Researcher: The nanobody covers a helix near the target's C-terminus, along with neighbouring strands and loops. The target is a cupin from Rhodospirillales, possibly one domain of it: MQDIREESEEVLYTTADIATAGDADIAALKERAARNPRKRCRLCTHSDSLAELHGMLIVHGRDAYVRPHRHAGKAETLHVIEGTAVLVVFDGDGAITRAEALAPVGSGRSFYYRMPEGVFHSLLITSDWLVFYESTTGPFDRTKTENAPWSPEDGDDDDVKDYMARLLGEADCLAANSEK
The starting binder, numbered sequentially rather than by an antibody scheme, is: QVQLVESGGGSVQAGGSLRLSCVASGDILSAPSIGWFRQAPGKEREGVAALVLLYDYDYYADSVKGRFTVSLDNAKNTVYLQMNSLKPEDTALYYCAARLLDDSDSGENPFKRYWGQGTQVTVSA

The two are predicted to dock like this:
């Protein structure tokens, strides 16, 4: 990876005016993610958190916890590049209202979604690695992200593992009802 | 090519027990989860239990919790559904299903759900 500023072990920024990413960048992101506790790493293609357009190439390992959350005042998009996951959408009480299998283009499954503001959602990773591109609006404002109050906090490893297991079982049962 | 075959269905009186088997050809153990589903006449298919292999966890729908148990025999590549305290409402065609990698070279859906043919469970009052 060239022209990179390291913000943390999980967050990289490009310093290039015209940012490109390929297989070598994905491999480097996986290597970094494998060595950190949360098994995730991203390359931000925007210059800093104040940019109006945020675009990120993201790698999560199988054990990465995508805590259920929602955003105020912005939508986000997600495009699956490699691996498989289940998108889970919740109501305000924590019940799953929608589950969608995601896989790369050419798989016959959805490879993309746009998530509007205010919707609680999460991802359950079902492959060794999930590689995806995410876009949203900036500037970044942490106060505009709300973690779901029913969900376990990051760091509560046993609770997180049990929660993700329950969600995957429930989502799998729910998705079968919608499959034709 | 993956195939799933259910067996163990039959007729039983209310309060009775049955054990269903789901034998897989192919690599069933690579699936994130293996589910049991049922469809009663005139109703939609519903998931009743899942063996969530990715997390070593057993999931049950509320309607069967405490009465049904899933288990796995790795050596036989077989998933079981033990059904106890059966009720007439449990009468349905029961299926197992799993999302498995398609090991064909066709480039088809690599995360495809495979279904068995189903086995009938009838519970008389």
């Amino acid at each position: 990876m060239q022209d990179i500023r390291e913000e943390s072990e999980e967050v990289l920024y490009t310093t290039a005016d015209i940012a490109t990413a390929g297989d070598a960048d994905i491999a480097a992101l996986k290597e970094r993610a494998a060595r950190n506790p949360r098994k995730r790493c991203r390359l931000c293609t925007h210059s800093d958190s104040l940019a109006e357009l945020h675009g990120m190439l993201i790698v999560h390992g199988r054990d990465a916890y995508v805590r259920p959350h929602r955003h105020a005042g912005k939508a986000e998009t997600l495009h699956v590049i490699e691996g498989t996951a289940v998108l889970v959408v919740f109501d305000g009480d924590g019940a799953i209202t929608r589950a969608e299998a995601l896989a790369p283009v050419g798989s016959g499954r959805s490879f993309y979604y746009r998530m509007p503001e205010g919707v609680f959602h999460s991802l359950l990773i079902t492959s060794d690695w999930l590689v995806f591109y995410e876009s949203t609006t900036g500037p970044f404002d942490r106060t505009k992200t709300e973690n779901a109050p029913w969900s376990p906090e990051d760091g509560d490893d046993d609770d997180v593992k049990d929660y993700m297991a329950r969600l995957l079982g429930e989502a799998d049962c729910l998705a079968a009802n919608s499959e034709k | 090519q993956v195939q799933l075959v259910e067996s163990g269905g039959g007729s039983v009186q209310a309060g009775g027990s049955l054990r269903l088997s789901c034998v897989a050809s192919g690599d069933i153990l690579s699936a994130p989860s293996i589910g049991w589903f049922r469809q009663a006449p005139g109703k939609e298919r519903e998931g009743v239990a899942a063996l969530v292999l990715l997390y070593d966890y057993d999931y049950y729908a509320d309607s069967v919790k405490g009465r049904f148990t899933v288990s796995l025999d790795n050596a036989k590549n077989t998933v079981y559904l033990q059904m106890n305290s059966l009720k007439p409402e449990d009468t349905a065609l029961y299926y197992c299903a799993a999302r498995l990698l398609d090991d064909s070279d066709s480039g088809e859906n690599p995360f495809k759900r495979y279904w068995g043919q189903g086995t009938q469970v009838t519970v008389s009052a």

Modeller: All structures and effects here are computed, not measured. Each step makes swaps in the template, the best binder so far, and is compared with it.

Researcher: Would L54D/Y59R hurt how this binder sticks to the target?

Modeller: Yes, it's predicted to hurt. In CDR2, Leu54 rests against target Arg62 and Leu168, while Tyr59 lies along the helix from Arg166 to Cys173. The variant has no reliable pose, perhaps because charges suit these packing roles poorly.

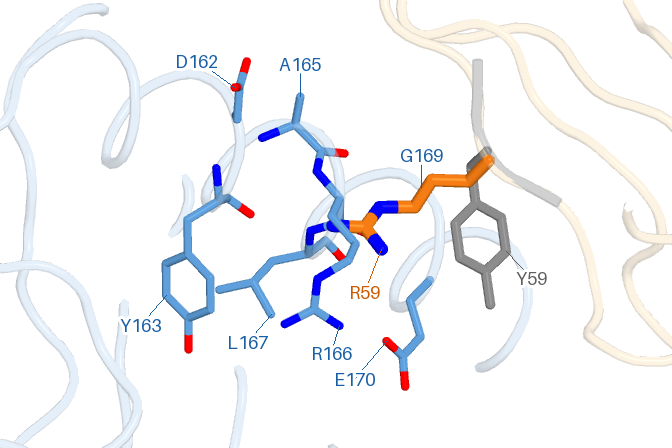
Y59R, overlaid on the earlier pose near target Arg166, Gly169 and Glu170, with the old side chain gray, the new orange and target residues blue. Throughout, dashed lines are the polar contacts of just the one model drawn; some don't hold up in repeat predictions, and the text doesn't count them.

Researcher: Is V52H/F111L expected to increase affinity?

Modeller: No; a decrease is expected. Val52 in CDR2 touches target Leu168, and Phe111 in CDR3 meets target Thr84 and Ala101. No dependable pose remains, and either the polar histidine or the lost phenyl ring could be responsible.

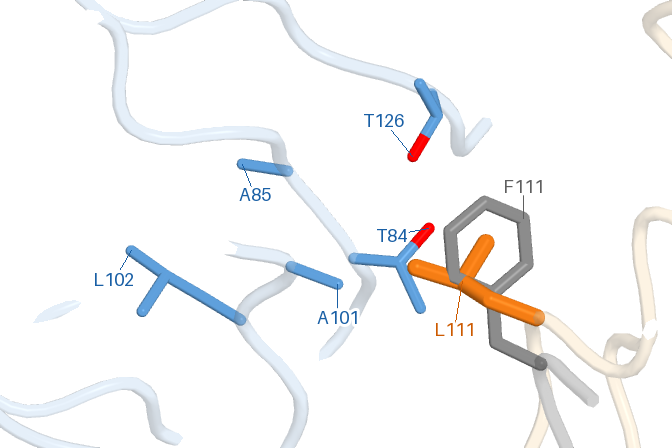
F111L beside target Thr84, Ala101 and Thr126.

Researcher: Statement: S33T/N109E would impair recognition of the target. True?

Modeller: Not true; recognition is predicted to improve. In CDR1, Thr33 keeps serine's hydrogen bond to target Asp172 and adds packing against it and Leu168. In CDR3, Glu109 retains asparagine's contact with target Ser107, reaches Gly108 and forms a salt bridge with target Arg109. Either could explain the gain, and both enter the template.

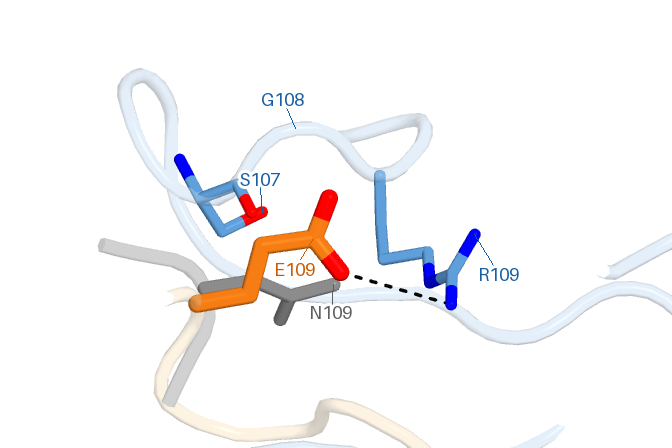
N109E with target Ser107, Gly108 and Arg109.

Researcher: Would G35D weaken the binder's hold?

Modeller: Yes, it's predicted to hurt badly. Gly35 in CDR1 only grazes target Asp172. Aspartate leaves no credible pose, plausibly because it adds bulk and negative charge beside another acid.

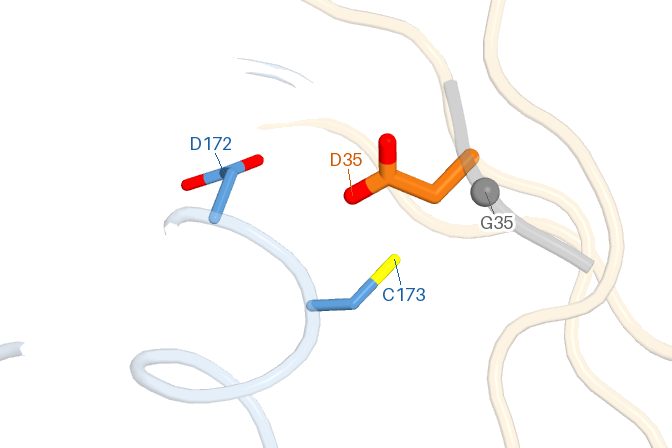
G35D near target Asp172 and Cys173.

Researcher: Is R99K/F111Y expected to raise affinity?

Modeller: No; a large decrease is expected. Arg99 in CDR3 pairs with target Glu179, despite lying near the like-charged Arg109. Phe111 sits against target Thr84, Ala101 and Thr126. Lysine changes the charged group's geometry and tyrosine adds a hydroxyl, but with no settled pose, neither can be singled out.

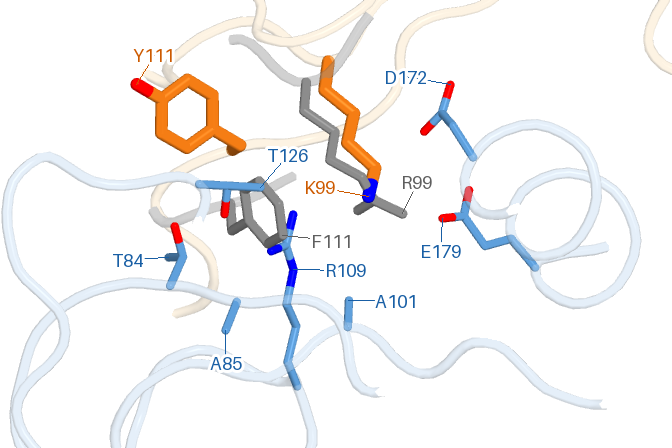
R99K/F111Y with target Thr84, Ala101, Arg109, Thr126 and Glu179.

Researcher: Statement: G35K would impair recognition. True?

Modeller: True, predicted recognition is severely impaired. Lysine might seem a partner for target Asp172, which glycine just brushes, yet the binder finds no convincing placement. Since both charges fare badly, space is the likelier problem.

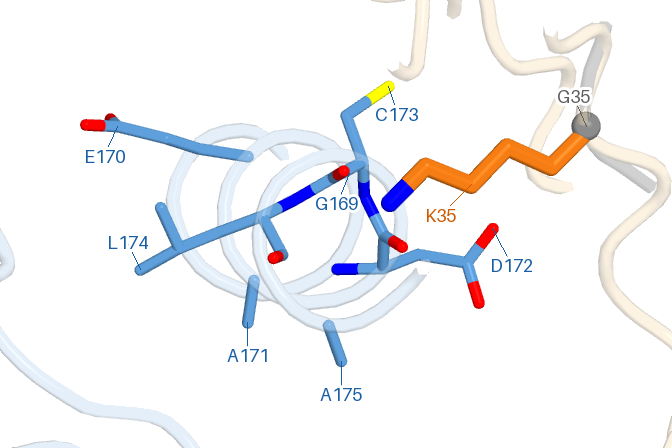
G35K, overlaid on the earlier pose near target Gly169, Asp172 and Cys173.

Researcher: Would Y59K hurt binding?

Modeller: Yes, it's predicted to hurt a lot. Tyr59 covers target Arg166, Gly169, Glu170 and Cys173, and lysine gives no reliable pose. A flexible, positive chain probably replaces a flat ring poorly here, especially near Arg166.

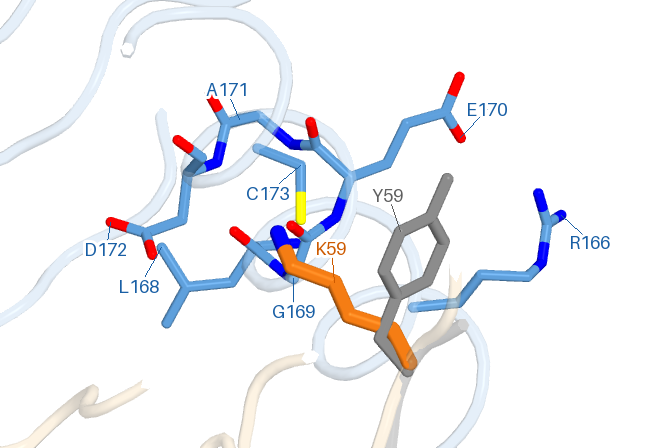
Y59K, overlaid on the earlier pose near target Arg166, Gly169, Glu170 and Cys173.

Researcher: Is G35R expected to increase affinity?

Modeller: No; a steep drop is expected. Glycine's faint contact with target Asp172 gives way to an unresolved pose, again suggesting too little room for a side chain.

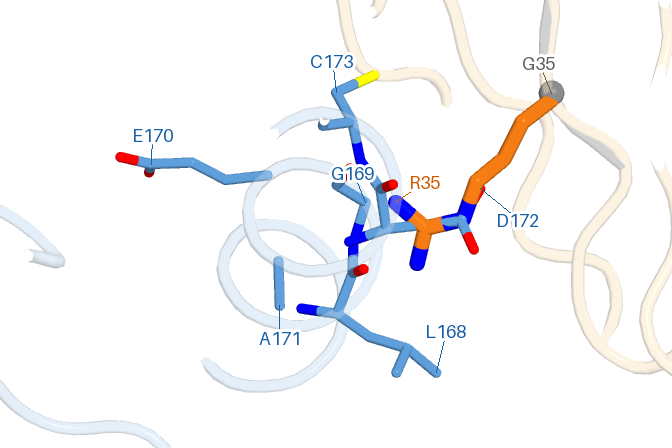
G35R, overlaid on the earlier pose near target Leu168, Asp172 and Cys173.

Researcher: Statement: Y59H/P110T would impair recognition. True?

Modeller: Not true; predicted recognition stays about steady. His59 keeps target Gly169 and Glu170 but loses Arg166 and Cys173. In CDR3, Thr110 hardly reaches target Ser107, which proline lay against. The binder's Glu109 salt bridge also goes, as does Phe111's contact with target Thr126. The contacts don't explain why this costs so little. The template stays unchanged.

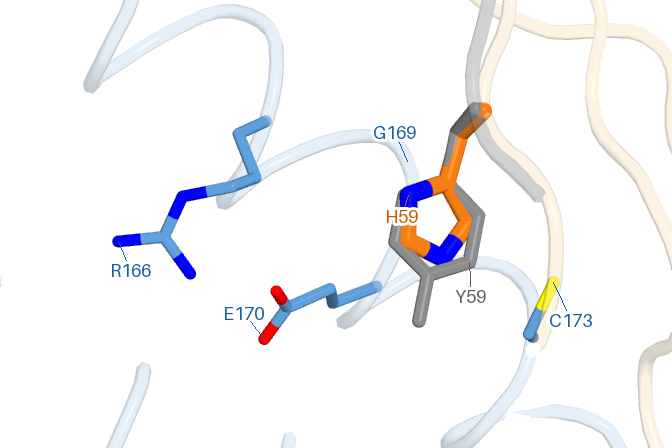
Y59H with target Arg166, Gly169, Glu170 and Cys173.

Researcher: Would T33Y loosen the binder's grip?

Modeller: Yes, it's predicted to hurt greatly. Thr33 nestles against target Leu168 and hydrogen-bonds to Asp172. Tyrosine yields no trustworthy pose, probably being too large where serine and threonine fit.

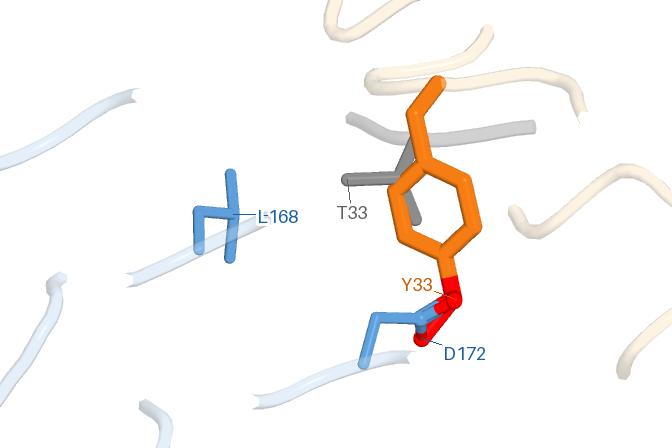
T33Y near target Leu168 and Asp172.

Researcher: Is G35I/Y55F expected to improve affinity?

Modeller: No; a decrease is expected. Gly35 skims target Asp172, and Tyr55 in CDR2 lies on target Met164, Ala165 and Leu168. The new pose is uncertain. Crowding at 35 would fit the earlier steps, though the missing hydroxyl at 55 may also matter.

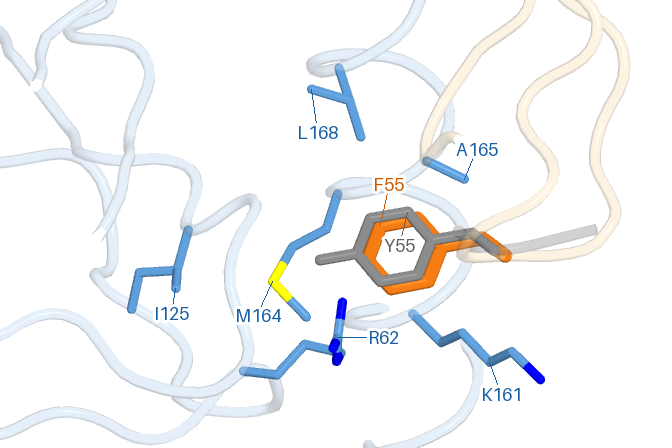
Y55F beside target Met164, Ala165 and Leu168.

Researcher: Statement: V52I would impair recognition. True?

Modeller: Not true; the predictions show better recognition. Ile52 keeps valine's contact with target Leu168 and reaches Ala165, so its extra carbon likely fills space against the helix. Binder Tyr57, Leu101 and Pro110 gain target Asp162, Thr126 and Ala103, respectively, while binder Pro32, Tyr57 and Tyr59 lose Thr126, Arg166 and Cys173. Ile52 joins the template.

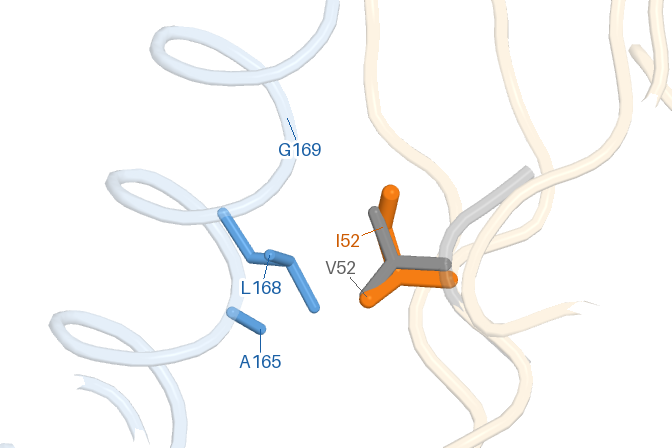
V52I with target Ala165, Leu168 and Gly169.

Researcher: Would R113H hurt how the binder sticks?

Modeller: Yes, a large loss is predicted. Arg113 in CDR3 forms salt bridges with target Asp172 and Glu179, hydrogen-bonds to Asp172's backbone and leans on Ala176. Histidine, shorter and mostly uncharged, presumably cannot sustain that network, and no firm pose emerges.

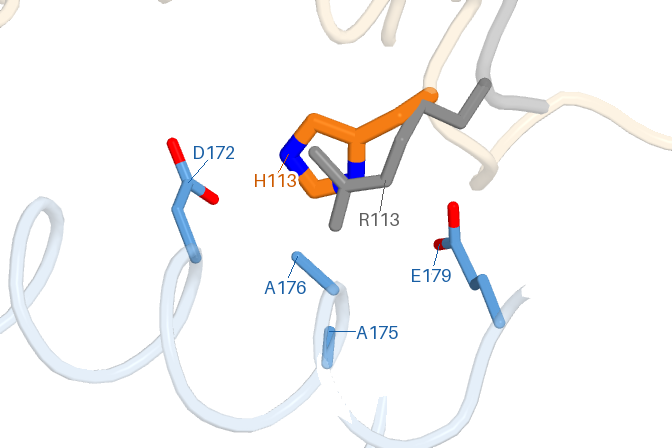
R113H near target Asp172, Ala176 and Glu179.

Researcher: Is L54I/Y55R expected to increase affinity?

Modeller: No; a large decrease is expected. Leu54 contacts target Arg62, Thr126 and Leu168, while Tyr55 covers target Lys161, Met164, Ala165 and Leu168. The variant cannot be placed reliably. Arginine may suit this largely nonpolar patch beside a lysine poorly, but isoleucine's different branching could contribute.

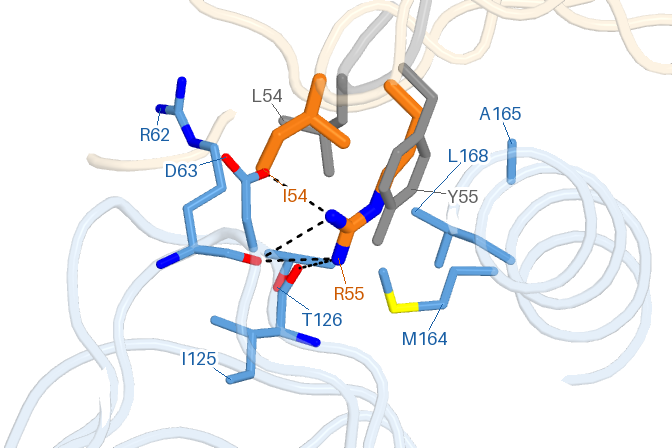
L54I/Y55R with target Arg62, Thr126, Met164, Ala165 and Leu168.

Researcher: Statement: P32L/D58P would impair recognition. True?

Modeller: Not true; predicted recognition improves greatly. In CDR1, Pro32 scarcely meets target Leu168, whereas Leu32 packs against both it and Thr126. Position 58 in CDR2 has no lasting target contact before or after, though proline might stiffen the loop. Binder Ile52 gains target Gly169, Tyr59 regains Cys173 and Pro110 loses Ala103. Both swaps enter the template, and their contributions cannot be separated.

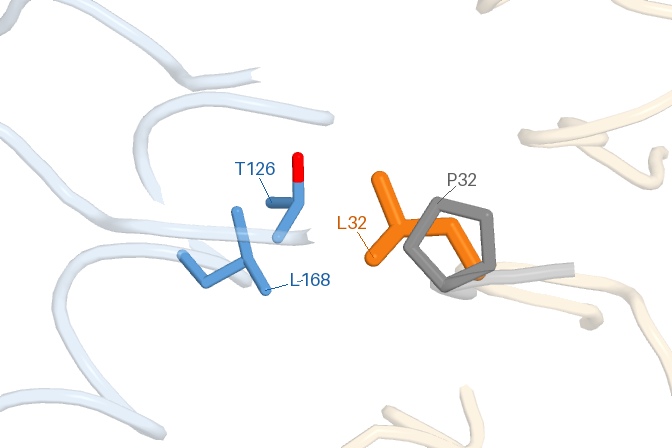
P32L with target Thr126 and Leu168.

Researcher: Would P110R/F111Y hurt binding?

Modeller: Yes, it's predicted to hurt severely. Pro110 touches target Ser107, Phe111 sits among target Thr84, Val86, Ala101, Arg109 and Thr126, and both make backbone hydrogen bonds to that arginine. No dependable pose survives. The new arginine may repel the target's, or tyrosine's hydroxyl may not fit; F111Y never appears alone.

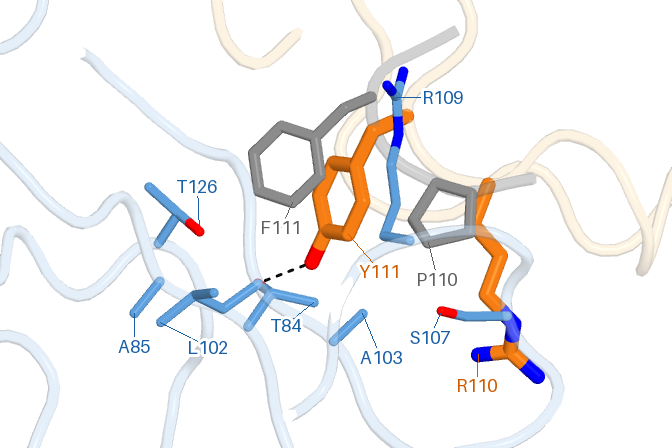
P110R/F111Y with target Thr84, Ser107, Arg109 and Thr126.

Researcher: Which design comes out best overall?

Modeller: The one carrying P32L/S33T/V52I/D58P/N109E, predicted to bind far better than the start, with a confidently modelled interface. Its sequence is: QVQLVESGGGSVQAGGSLRLSCVASGDILSALTIGWFRQAPGKEREGVAALILLYDYPYYADSVKGRFTVSLDNAKNTVYLQMNSLKPEDTALYYCAARLLDDSDSGEEPFKRYWGQGTQVTVSA

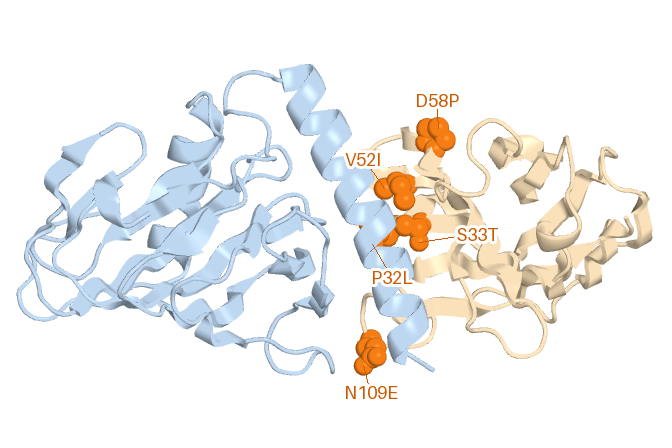
The whole final complex, with the target pale blue, the binder pale orange and side chains that differ from the start as orange spheres.

Researcher: What does this target want from a binder?

Modeller: The predictions favor nonpolar packing around target Leu168 and Thr126, from leucines at binder positions 32 and 54 and isoleucine at 52, with tyrosines at 55 and 59 along the helix. Phe111 covers the strand patch at target Val86 and Ala101. The target's acidic Asp172 and Glu179 suit binder Arg113 and Arg99, with a small hydrogen-bonding side chain at 33, while target Arg109 suits glutamate at binder 109.

They favor keeping glycine at 35 and avoiding a large ring at 33, lysine at 59 and histidine at 113. Changes at 54, 55, 99 and 111 also warrant caution, although the evidence against them comes only from paired swaps.